Researcher: How can a small protein grip a surface where greasy side chains sit among polar and charged ones, covering the former while leaving the latter with partners? The site is on an XS domain-containing protein from Setaria viridis, and the design is a 70-residue minibinder.

Target: MGWNWLVAPDTSKAHHSISSEEVNAMRGDLMLWPPVVVIHNSSIVSKAKDTEAKVVSMEEIEGVLANIGVPREKVKVSHGRPANQSVFLVKFQPTISGFQEAMRINDYFSSRNHGKEEFQQMRDGKGKKAAPVDNLEELLYAHIAVVEDLVYLDEEAKRRCKIRSKKEVEASADATLNLEP

Starting binder: QPILFSLEELRSGAIVGFLSPEKKEEYYRRTGARNEEEAEEAFRAIRDRLPEGRDEYTLEDIREAELAAQ

Modeller: Every structure and effect here comes from prediction, with no binding measured. The binder's N-terminal loop lies against the target's W33, P94 and R164. Other binder residues meet two target helices, one bearing I96, S97 and Q100, the other running through E168 to L177. Each round modifies the parent, the best design so far.

Researcher: What does D61E do?

Modeller: It is disfavored by the calculation. The binder's D61, in helix 5, has no steady target contact, yet lengthening it by one carbon leaves the complex without a reliable pose. The contacts don't explain why.

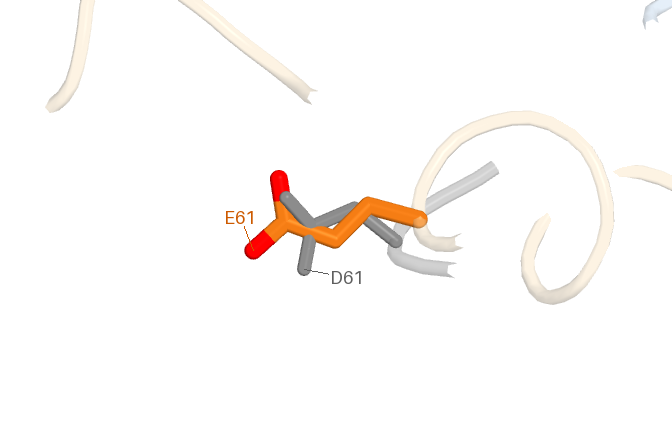
D61E overlaid on the parent's pose, with the old side chain gray and the new one orange; target residues, blue in these close-ups, are too distant to appear. The close-ups each come from a single predicted structure, whose polar contacts are dashed; the text follows the consensus of the predictions, so the two can differ.

Researcher: And F5I/E66T?

Modeller: The pair is predicted to bind more weakly. In the parent, loop residue F5 rests against the target's I96, S172 and T176, while E66 in helix 5 touches N178. The variant has no dependable placement. Isoleucine may bridge the two target helices less well than a ring, but either mutation could be responsible.

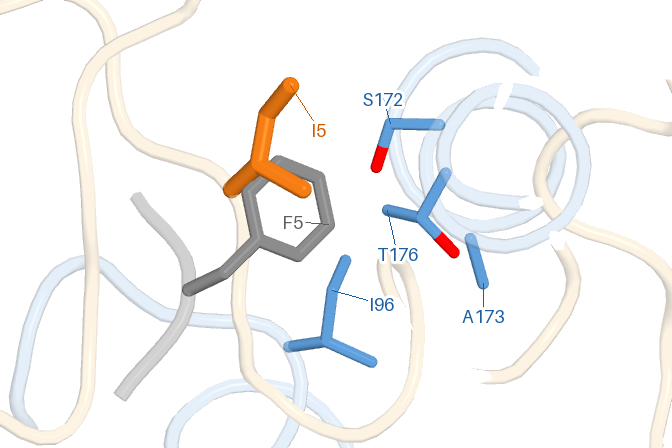
F5I on the parent's pose, beside the target's I96, S172, A173 and T176.

Researcher: What about E56D?

Modeller: The calculation disfavors it. The binder's E56 sits in a loop and only grazes the target's Q93 and T95. Aspartate keeps the charge with less reach, and the docking becomes uncertain, which such faint contacts hardly explain.

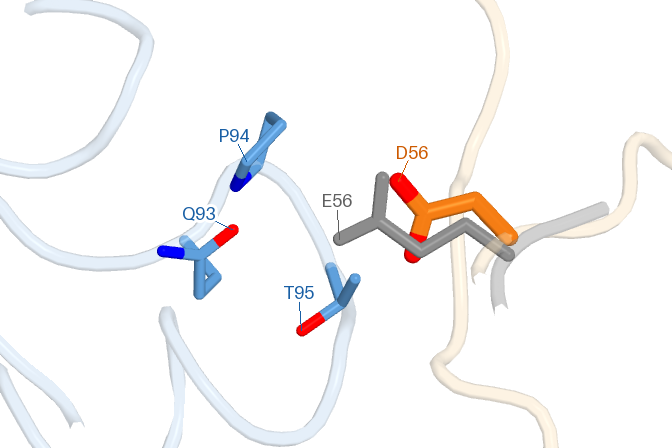
E56D on the parent's pose, near the target's Q93, P94 and T95.

Researcher: How does S6P/E40R fare?

Modeller: It is strongly favored by the calculation and becomes the parent. The binder's S6 only brushes the target's T95 and S97, whereas P6 settles against T95. Position 40, in helix 4, has no steady contact with either charge. Proline may stiffen the N-terminal loop usefully, though its share can't be separated from arginine's.

Elsewhere, the binder's E66 gains contact with L179, while its E8 loses a salt bridge to K74, and its L4 and E9 lose hydrogen bonds to the backbones of I96 and S97, respectively.

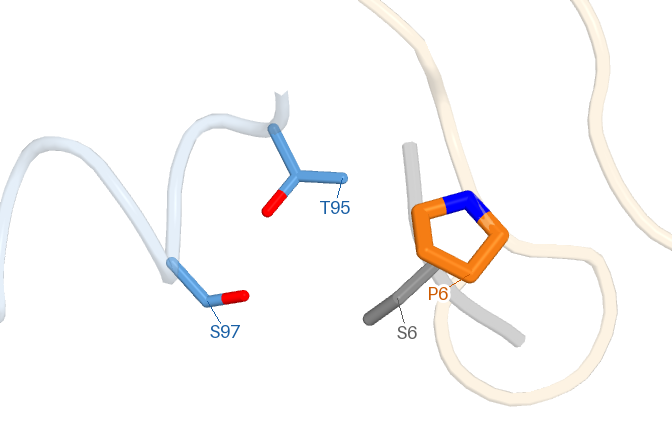
S6P beside the target's T95 and S97.

Researcher: What happens with E9H/R30N?

Modeller: Predicted binding is much weaker. The parent's E9, in helix 1, hydrogen-bonds to the target's S97, and its R30, in helix 3, skims L177 and E180. No clear pose survives. Histidine may be a poor substitute for a carboxylate at that serine, although R30N could also contribute.

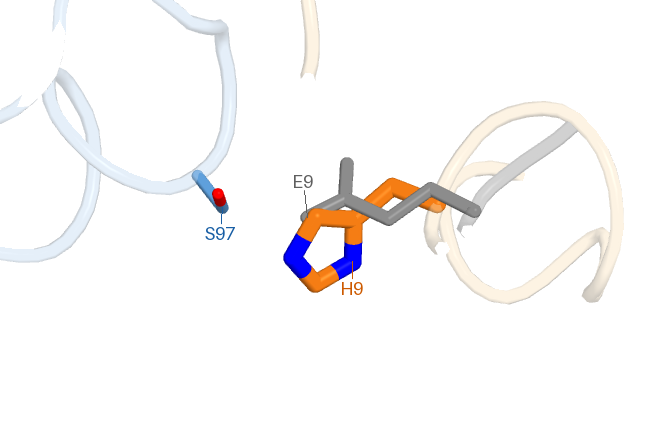
E9H on the parent's pose, next to the target's S97.

Researcher: And L19A/L59F?

Modeller: These mutations are heavily disfavored by the calculation. The binder's L19, in a loop, covers the target's A173 and L177, and L59 in helix 5 covers A175 and T176. The variant finds no convincing position. Alanine could leave a gap, phenylalanine could crowd the helix, or both.

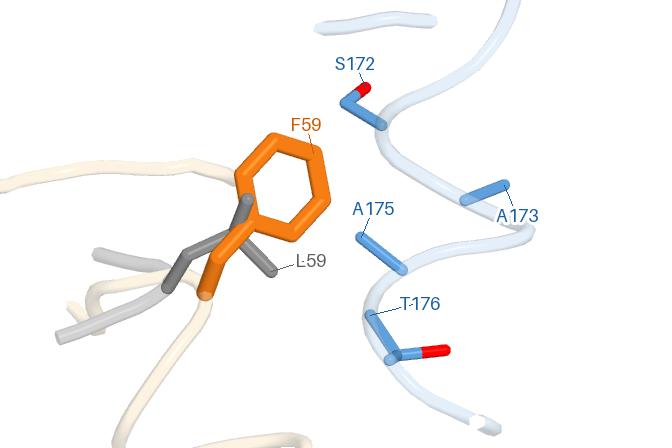
L59F on the parent's pose, with the target's S172, A173, A175 and T176.

Researcher: What comes of F18N/R63F?

Modeller: The design is predicted to bind far more weakly. The parent's F18, in helix 2, lies across the target's I96, S97 and Q100, while R63 in helix 5 leans on L179. With both replaced, the pose is unresolved. Asparagine offers little nonpolar surface for I96, but this round can't apportion the loss.

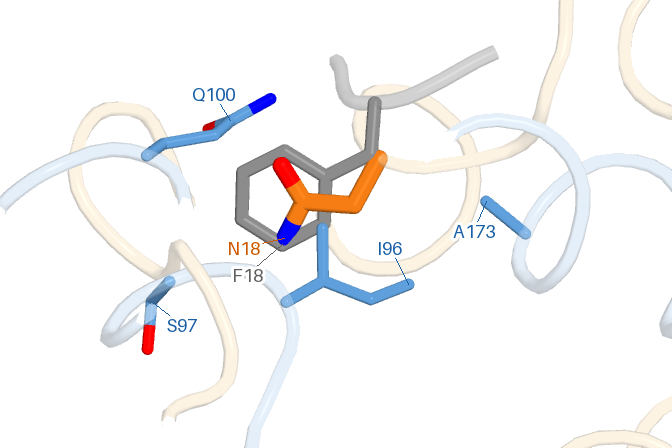
F18N on the parent's pose, facing the target's I96, S97, Q100 and A173.

Researcher: What about S20E?

Modeller: The calculation strongly disfavors it. The binder's loop residue S20 hydrogen-bonds to the target's D174 through both backbone and side chain. Glutamate removes the hydroxyl donor and brings a negative charge toward another, a plausible reason why no settled pose emerges.

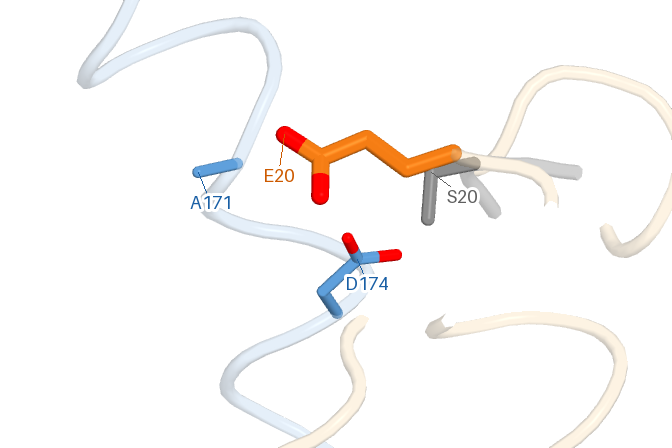
S20E on the parent's pose, near the target's A171 and D174.

Researcher: And I3M?

Modeller: Much weaker binding is predicted. The binder's I3 nestles among the target's W33, R164, V169 and S172, and with methionine the placement is unreliable. Both are hydrophobic, so isoleucine's compact, branched shape probably matters.

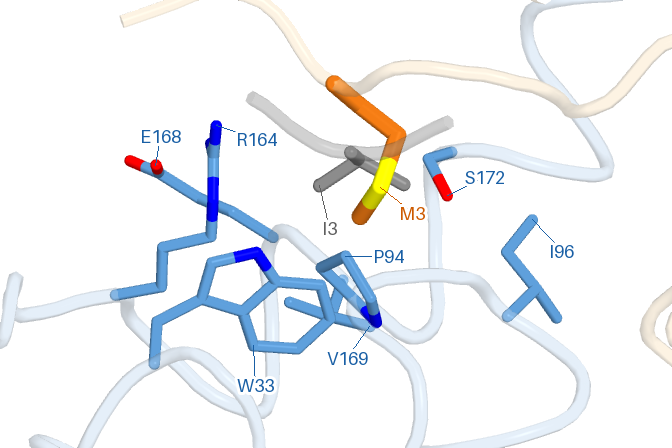
I3M among target residues including W33, R164, V169 and S172.

Researcher: What does F43Y do?

Modeller: It is predicted to bind far more tightly and becomes the parent. The binder's F43, in helix 4, touches the target's L177. Tyrosine keeps that contact and adds a hydrogen bond to T176, so the gain plausibly comes from giving a polar group a partner without sacrificing the ring. The target's L179 also trades contact with the binder's E66 for E26 and R30.

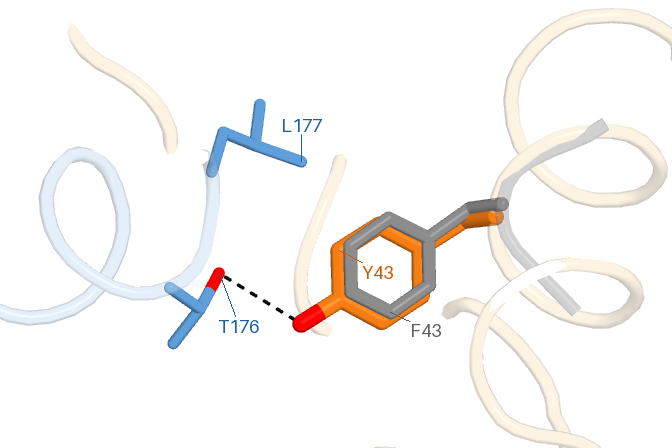
F43Y beside the target's T176 and L177.

Researcher: How about L59W?

Modeller: This mutation is sharply disfavored by the calculation. Leucine fits against the target's A175 and T176, while tryptophan yields no trustworthy pose. Together with the earlier variant containing L59F, this suggests little room for an aromatic ring.

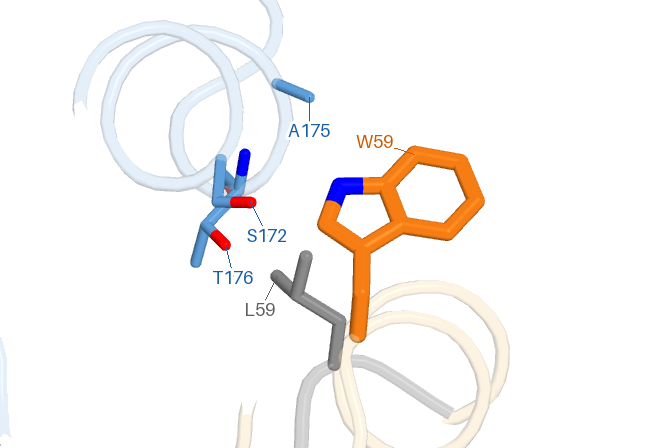
L59W near the target's S172, A175 and T176.

Researcher: And F18N alone?

Modeller: It is predicted to bind much more weakly. Without the ring that covers the target's I96, S97 and Q100, the binder has no secure placement. On this parent, F18N is enough to cause the loss, probably because a small amide can't shield that patch.

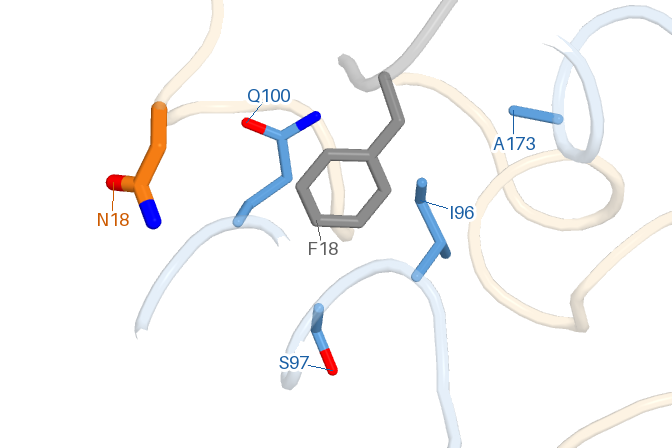
F18N on the parent's pose, with the target's I96, S97, Q100 and A173.

Researcher: What is the result of L4M/Y27W?

Modeller: The calculation favors it, making it the parent. In the binder's N-terminal loop, M4 keeps leucine's backbone hydrogen bond to the target's P94 but loses its packing there. In helix 3, W27 contacts L177 as tyrosine does. The binder's K23 now reaches L177 too, while E26 and R30 lose their packing on L179. A larger ring may enclose L177 better, but neither mutation is isolated.

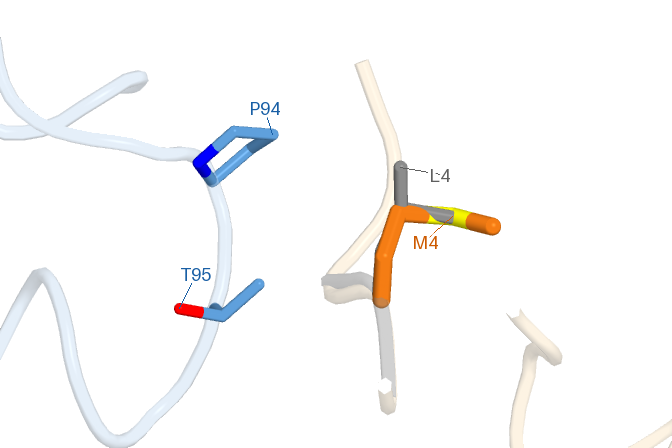
L4M beside the target's P94 and T95.

Researcher: And P6N/K23V?

Modeller: Predicted binding becomes far weaker. The parent's P6 rests on the target's T95, and K23 in helix 3 lies along D174 and L177 and hydrogen-bonds to N178. The variant's pose is indeterminate. Valine lacks lysine's reach and amino group, and asparagine may loosen the loop; either could matter.

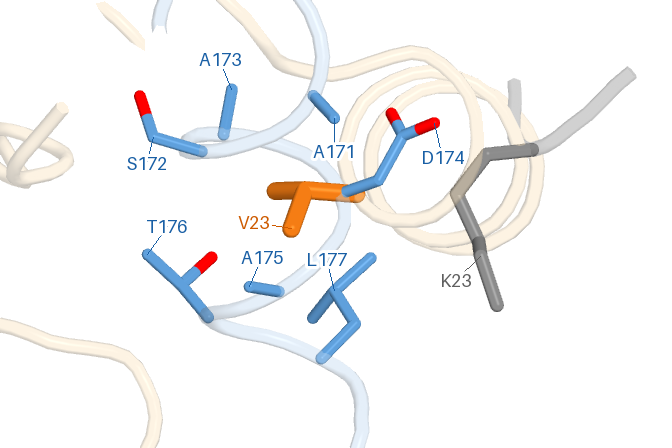
K23V on the parent's pose, along target residues A171 to L177.

Researcher: What about F18L/R30M?

Modeller: The pair is strongly disfavored by the calculation. The binder's L18 still meets the target's I96 and Q100 but no longer S97, and position 30 shifts from grazing L177 to grazing L179. The binder's I3 gains contact with I96, while Q1 and P2 lose their backbone hydrogen bonds to W33, and Q1 its packing there. Leucine may be too small to replace the ring, though R30M clouds that inference.

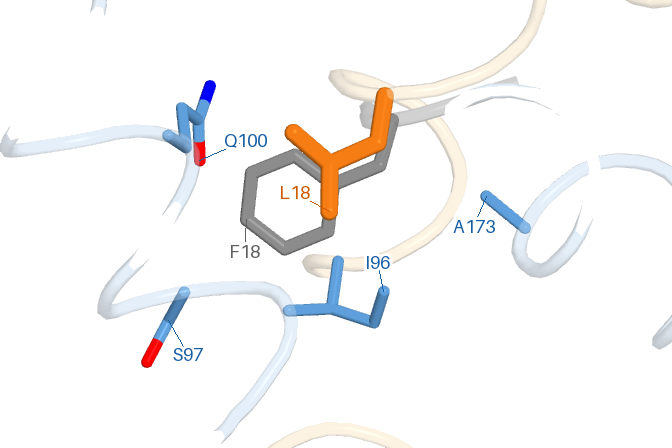
F18L facing the target's I96, S97, Q100 and A173.

Researcher: Which design is best overall?

Modeller: The one carrying L4M/S6P/Y27W/E40R/F43Y. It has a confidently modelled interface and is predicted to bind far more tightly than the starting binder.

Final binder: QPIMFPLEELRSGAIVGFLSPEKKEEWYRRTGARNEEEAREAYRAIRDRLPEGRDEYTLEDIREAELAAQ

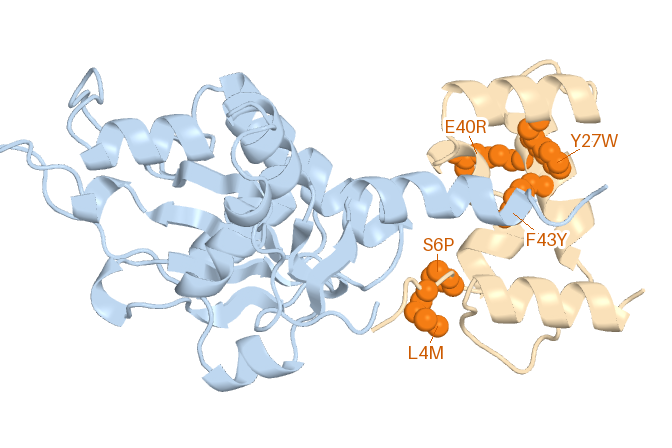
The final complex, with the target pale blue, the binder pale orange and the side chains that differ from the start as orange spheres.

Researcher: So what does this target want?

Modeller: The predictions favor shape-matched nonpolar side chains: branched I3 by the target's W33 and V169, aromatic F18 over I96, and leucine at 59 against A175 and T176. They also favor polar partners, with the binder's S20 at D174 and Y43 at T176, where the ring also covers L177. The best design keeps F5, P6, E9, L19, K23 and W27 at the interface, along with N-terminal backbone bonds to W33 and P94, but these are not tested individually.

The calculation argues against methionine at binder position 3, a small polar residue at 18, an acid at 20 and a bulky ring at 59. Even conservative mutations at 56 and 61, with little or no target contact, are disfavored.